The target was cystatin-B from Xenopus.

Target sequence: MMCGGTGASQPADAVVQEICQKIRDQFIEKSGLNTDLFVPISYKTQQVAGTNFFIKAHIGDNKCVHLRVYRMLPHQQEALRLDKFLLDKTMEEEVVYF

Starting minibinder sequence: GLSKEAREFIREMRKIREKAAYDPKEAQREVEKLAKRFPVEEYARYFKQYFRVLEDVKKRGNEEAYEAFKRLIEDNAKAAAEKISARQ

Computed backbone of the complex, before any changes:
Amino acid sequence: MMCGGTGASQPADAVVQEICQKIRDQFIEKSGLNTDLFVPISYKTQQVAGTNFFIKAHIGDNKCVHLRVYRMLPHQQEALRLDKFLLDKTMEEEVVYF
Amino acid sequence: GLSKEAREFIREMRKIREKAAYDPKEAQREVEKLAKRFPVEEYARYFKQYFRVLEDVKKRGNEEAYEAFKRLIEDNAKAAAEKISARQ
Repeated sequence: MMCGGTGASQPADAVVQEICQKIRDQFIEKSGLNTDLFVPISYKTQQVAGTNFFIKAHIGDNKCVHLRVYRMLPHQQEALRLDKFLLDKTMEEEVVYF
Repeated sequence: GLSKEAREFIREMRKIREKAAYDPKEAQREVEKLAKRFPVEEYARYFKQYFRVLEDVKKRGNEEAYEAFKRLIEDNAKAAAEKISARQ
């Protein structure tokens, strides 16, 4: 169900793999972390005027980060913006809305 | 079900994944060759990244994470296999 609420967590797929590839530079710049790995594990979505993606990503050393990425509508070329992130997440922590 | 070619792709991916824990660079090279053969080259980069994580979590001894990434690799291999099968 996608009516302004949130979806259930799902395994990473091609959609968030591409999002992570495109947003990686924003993450490095904003976080100051120099990570060689930036690999999605799972995510949730939230329908807004566009889509918010809440992505759990592995950054190596058994550490995760959680990302909030806004994807604009198709008429805005689905531009991606990293809005927020949470550092120092474990492999066990599930991504939540923030 | 999956076509004969799609099932062969999955079997080959499982062999490469087993190798990835011990030789992730060779596994990365092999998945590129496999992806060209079944033309699903867009998936090769996802697998290469997962193989690097698989090595990292194995080196750290995190068995739970290791099994989770094996499952992610399997799920993505099945997604690629479905694309292969749909072309038949």

All structures and effects on binding were computed predictions, not measurements.

## Round 1: D56E

Compared with the starting sequence, the initial working design, D56E was predicted to reduce affinity. In binder helix 3, D56 had rested against target G60 and hydrogen-bonded to the backbone of target D61, close to that residue's negative charge. Glutamate kept the charge and added length, but the variant could not be placed reliably, leaving the cause unclear.

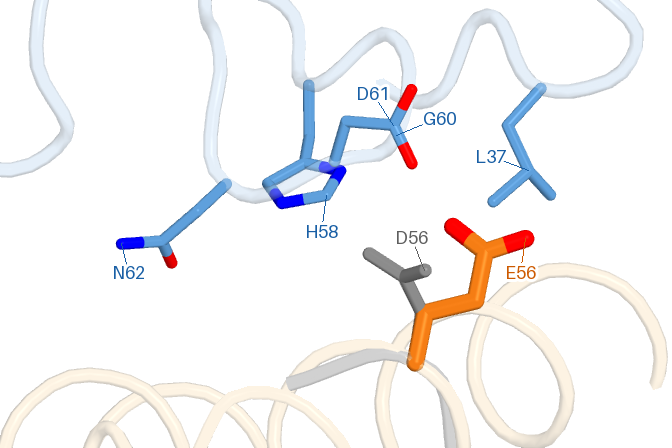
D56E overlaid on the earlier pose, with the old side chain gray, the new one orange, and target L37, H58, G60, D61 and N62 blue. Dashes in these pictures mark polar contacts in a single prediction; the discussion ignores those that don't recur across predictions.

## Round 2: R52K

When R52K was introduced, the computed verdict for binding was impairment. R52, in helix 3, had formed a salt bridge with target D36 and lain against target L37. The lysine variant's contacts were uncertain, but positive charge alone seemed insufficient to replace arginine.

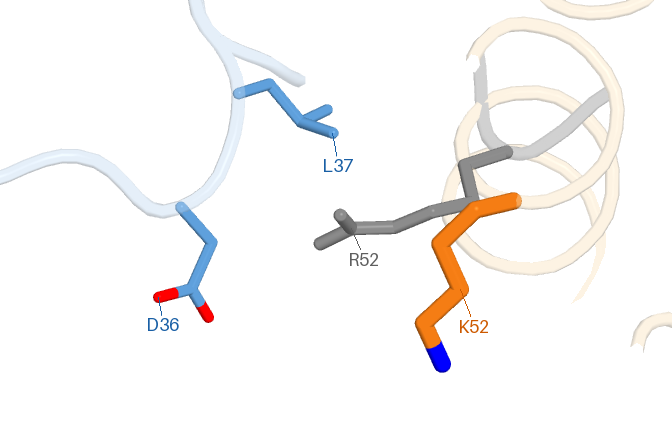
R52K beside target D36 and L37.

## Round 3: D56K

Modeling suggested that, upon D56K, the binder lost affinity. Lysine might have complemented target D61, but it could not accept a backbone hydrogen bond as aspartate could. No dependable complex emerged to test this explanation.

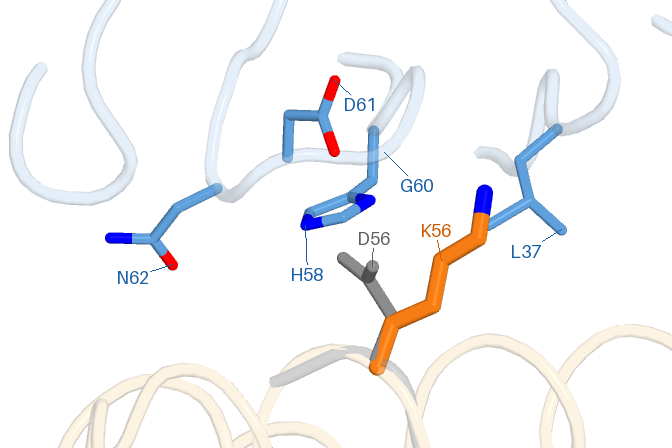
D56K overlaid on the earlier pose, near target G60, D61 and N62.

## Round 4: V53D

With V53D in the binder, binding was expected to weaken. V53, in helix 3, had nestled against target L37, V39 and H58. The new arrangement was unresolved, but a charge was probably costly on this largely nonpolar patch.

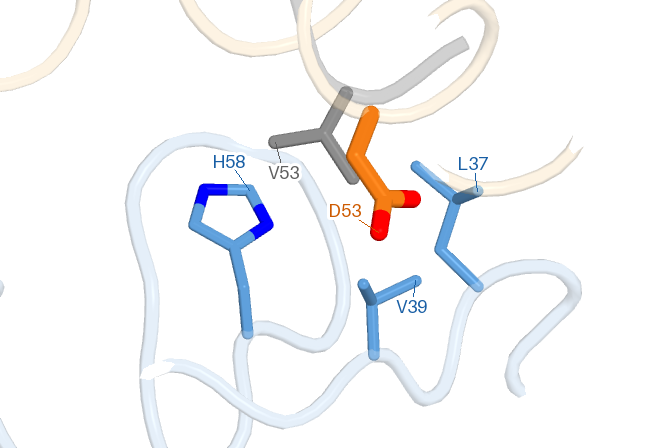
V53D superimposed on the earlier pose, with target L37, V39 and H58.

## Round 5: D56A

Relative to the working design, D56A was predicted to lower affinity. Alanine removed both the negative charge near target D61 and the group that bonded to its backbone. The bond may have mattered more than the repulsion, although the variant gave no trustworthy structure.

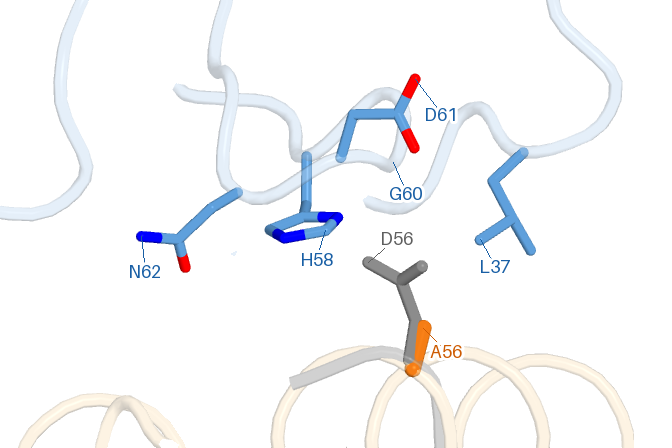
D56A overlaid on the earlier pose, near target G60, D61 and N62.

## Round 6: A68Q

For A68Q, the predicted verdict was improved binding. A68, in helix 4, had made no consistent contact, whereas the longer glutamine just reached target I41 and M91. The extra reach may have helped, though such light contact hardly explained the gain. This variant became the working design.

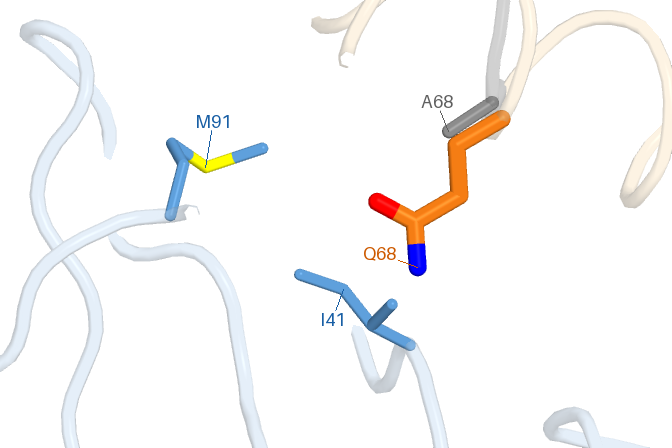
A68Q with target I41 and M91.

## Round 7: Y50W

Modeling indicated that Y50W cost the binder much of its affinity. Y50, in helix 3, had leaned on target Q17 and V39 and hydrogen-bonded to Q17 and the backbone of target P40. The variant had no clear binding mode; tryptophan, bulkier and lacking the hydroxyl, presumably could not reproduce these interactions.

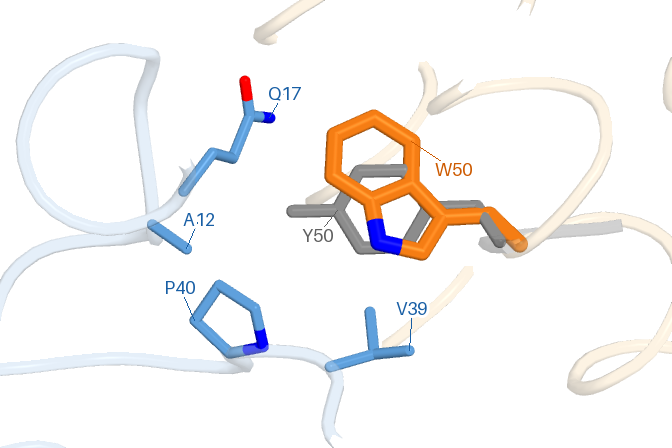
Y50W among target A12, Q17, V39 and P40.

## Round 8: V57R

Once V57R was introduced, binding was predicted to weaken sharply. V57, in helix 3, had only grazed target H58, N62 and M91. A long, charged arginine may have been hard to accommodate there, but its position remained uncertain.

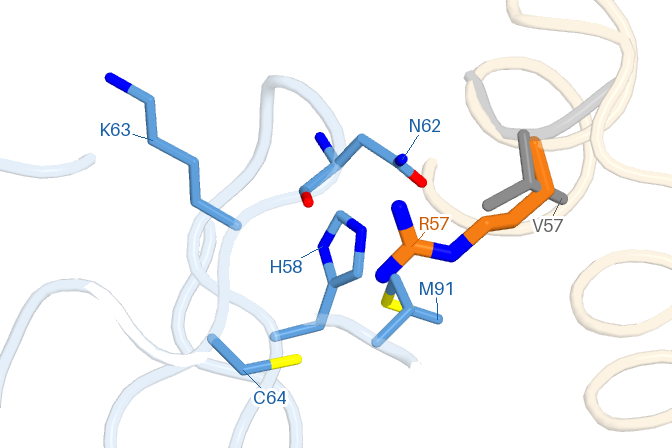
V57R superimposed on the earlier pose, near target H58, N62 and M91.

## Round 9: R52M

Compared with the working design, R52M was predicted to reduce affinity. Methionine offered a long nonpolar chain for target L37 but could not replace the salt bridge to target D36. That loss plausibly hurt in this background, though the complex could not be modeled with confidence.

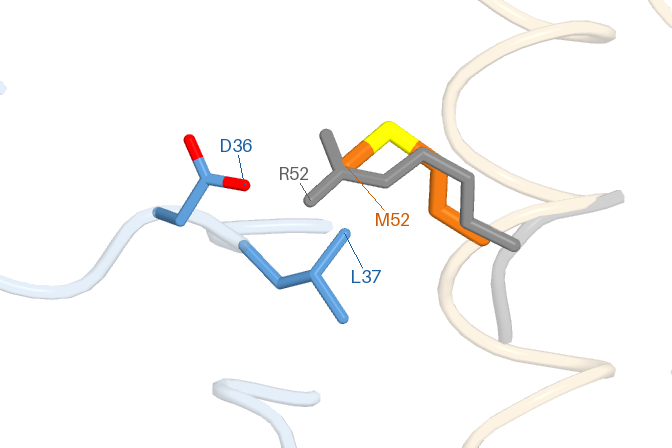
R52M overlaid on the earlier pose, beside target D36 and L37.

## Round 10: D56E

When D56E was added to the A68Q design, the computed verdict for binding was improvement. Here D56 had hydrogen-bonded to the backbone of target N62. E56 bonded to the backbones of both target D61 and N62 and to target H58, and touched D61 despite their shared charge. Elsewhere, binder Q49 gained a hydrogen bond to the backbone of target F38, while binder R60 lost its packing against D61.

Glutamate's reach probably allowed the richer network. The same mutation had been unfavorable in round 1, so its benefit depended on A68Q, for reasons the contacts did not reveal. D56E/A68Q became the working design.

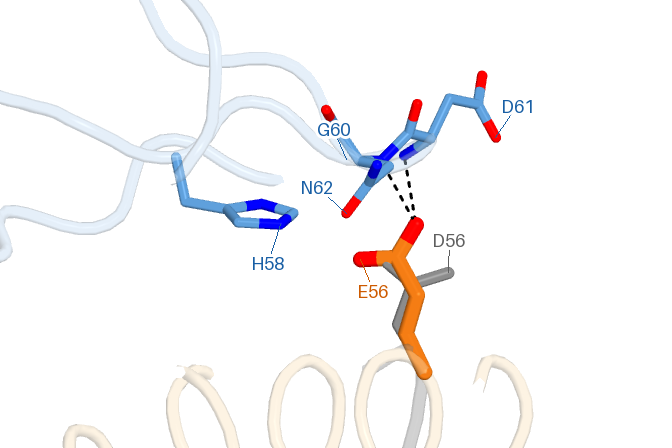
D56E with target H58, G60, D61 and N62.

## Round 11: Q49E

Modeling suggested a large loss of affinity upon Q49E. Besides bonding to the target F38 backbone, Q49 in helix 3 had contacted target L37 and V39. No reliable placement was found, but glutamate lacked the amide's hydrogen-bond donor, and its charge probably suited these nonpolar neighbors poorly.

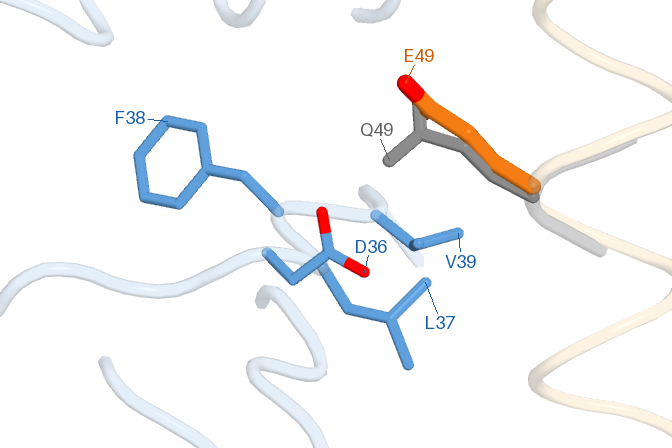
Q49E overlaid on the earlier pose, with target D36, L37, F38 and V39.

## Round 12: V53M

With V53M, binding was expected to become far weaker. V53 had been seated against target H58, while methionine's contacts could not be established. Because both side chains were nonpolar, the result suggested that size and shape also mattered here.

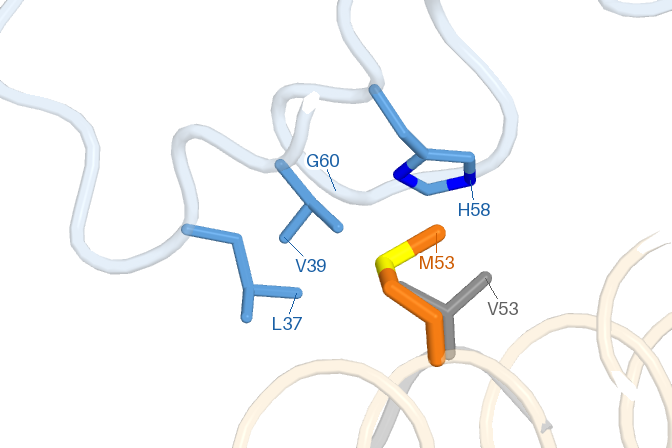
V53M superimposed on the earlier pose, near target L37, V39 and H58.

## Round 13: R52S

Against the working design, R52S was predicted to reduce affinity greatly. Serine still touched target L37, but the salt bridge to target D36 disappeared, as did the bond from binder Q49 to the target F38 backbone. A new contact between binder E56 and target G60 apparently did not compensate.

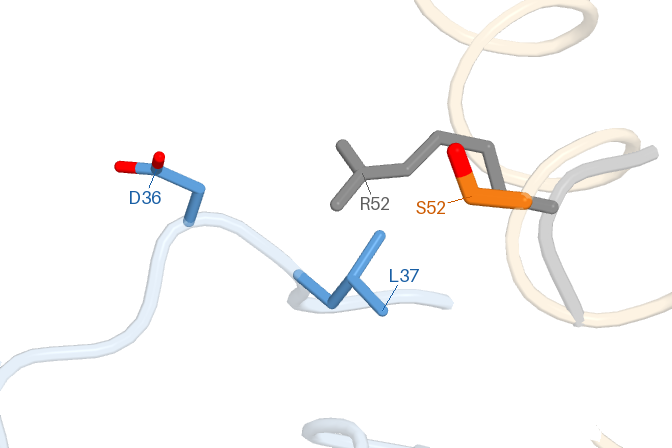
R52S beside target D36 and L37.

## Round 14: Q49W

For Q49W, the modeled verdict was severely impaired binding. The variant's geometry was doubtful, but a large indole probably could not match glutamine's fit against target L37 and V39 while bonding to the target F38 backbone.

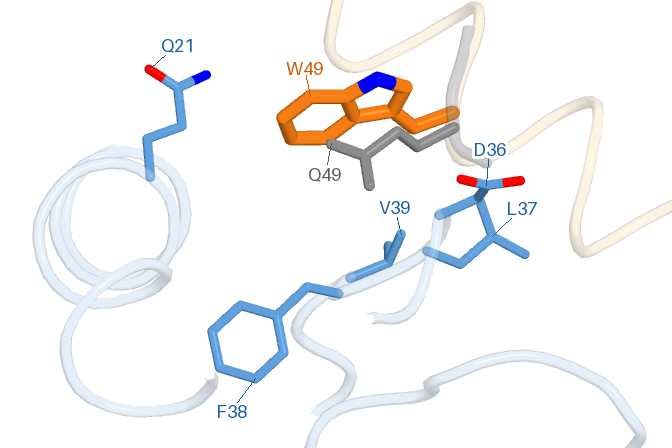
Q49W among target Q21, L37, F38 and V39.

## Round 15: V53Y

Modeling suggested that, upon V53Y, affinity fell steeply. Tyrosine put a large ring where valine had met target H58, and no convincing complex resulted. Together with aspartate and methionine, it pointed to a site suited to a compact, nonpolar residue.

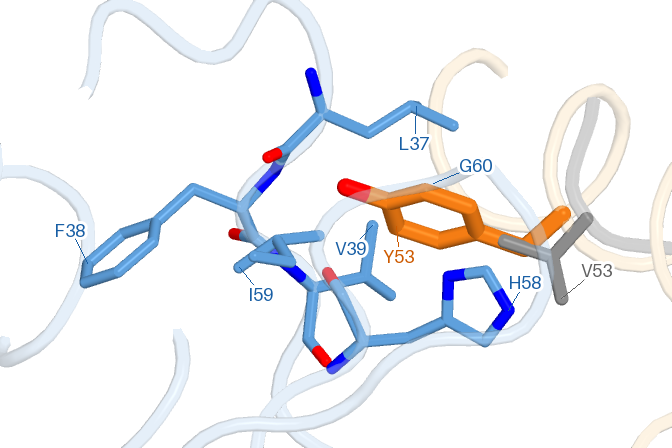
V53Y overlaid on the earlier pose, near target L37, V39 and H58.

## Round 16: E56H

With E56H in the binder, binding was predicted to weaken greatly. Histidine's contacts were undetermined, but its ring was unlikely to reproduce the carboxylate's hydrogen bonds to target H58 and the backbones of target D61 and N62.

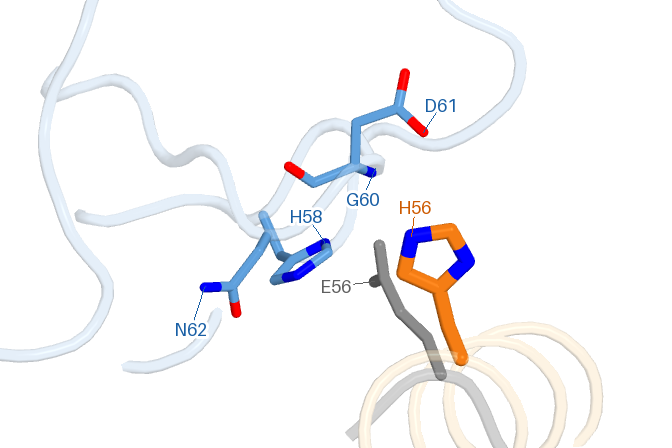
E56H with target H58, G60, D61 and N62.

## Round 17: R52M

Compared with the D56E/A68Q working design, R52M was predicted to leave affinity about the same. Methionine kept the contact with target L37 and lost the salt bridge to target D36. Unlike in round 9, the E56 network may have made that bridge dispensable, provided a long side chain remained, which serine had not supplied. The working design kept R52.

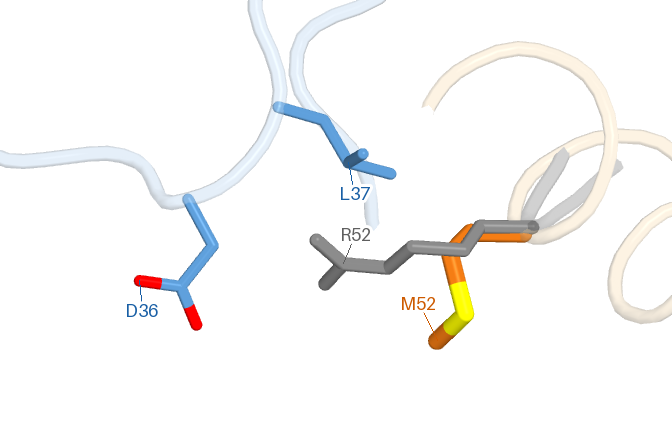
R52M beside target D36 and L37.

## Round 18: F69V

When F69V was introduced, the computed verdict was stronger binding. F69, in helix 4, had pressed against target I41 and H58, whereas valine merely brushed target M91. However, binder Y46 gained a hydrogen bond to target Q21, binder N62 gained one to target E92, and binder A65 met target M91. Removing the ring may have let the helices settle more favorably. The mutation was carried forward.

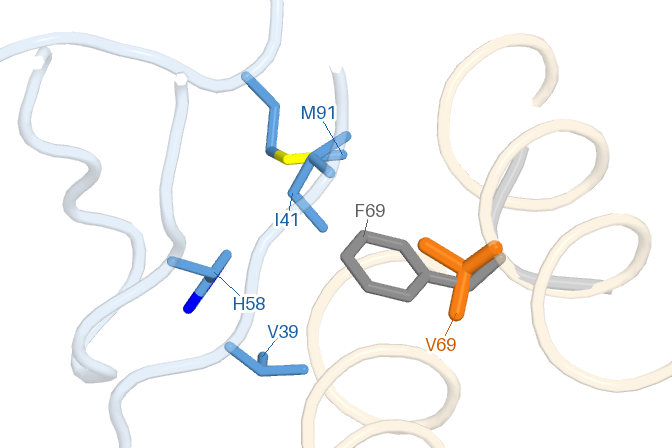
F69V with target V39, I41, H58 and M91.

## Round 19: Q68H

With Q68H, binding was expected to weaken. Q68 had rested on target I41; histidine kept that contact, reached target P11 and hydrogen-bonded to the I41 backbone. The close approach of like charges between binder E56 and target D61 also disappeared. These seemingly favorable changes did not explain the result, and Q68 was retained.

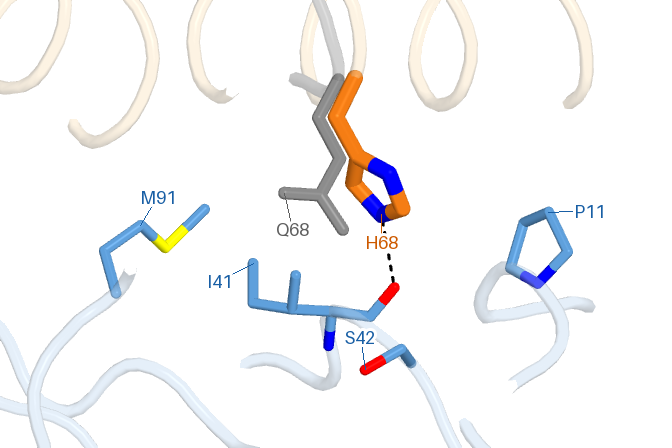
Q68H with target P11, I41, S42 and M91.

## The final design and the target's preferences

The best design in the series, D56E/A68Q/F69V, was predicted to bind far better than the start, with a confidently modeled interface.

Final sequence: GLSKEAREFIREMRKIREKAAYDPKEAQREVEKLAKRFPVEEYARYFKQYFRVLEEVKKRGNEEAYEQVKRLIEDNAKAAAEKISARQ

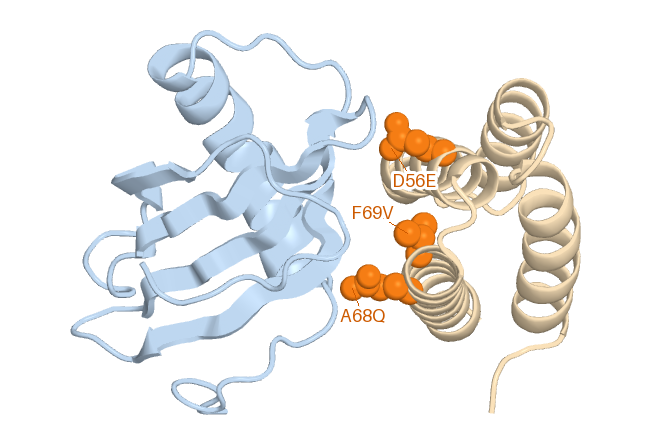
The final complex, with the target pale blue, the binder pale orange and the side chains that differ from the start as orange spheres.

The predictions favored an interface carried mainly by binder helix 3. Y46 hydrogen-bonded to target Q21, a neutral Q49 covered target L37 and V39, and Y50 linked target Q17 to the backbone of target P40. Arginine at 52 suited target D36 and L37, although methionine matched it once E56 was present. A compact, nonpolar V53 fitted against target H58. Alongside Q68, glutamate was preferred at 56, where it bonded to H58 and the target's D61–N62 backbone, with binder R60 also engaging target N62.

In helix 4, the predictions favored glutamine at 68, against target I41, and valine over phenylalanine at 69. Further contacts, untested by mutation, joined binder A65 to target M91, L72 to target P11, A12 and I41, N76 to target Q17, and the binder's loop residue N62 to target E92.

The predictions argued against acidic or bulkier residues at binder positions 49 and 53, tryptophan at 50, lysine or serine at 52, alanine, lysine or histidine at 56, arginine at 57 and histidine at 68.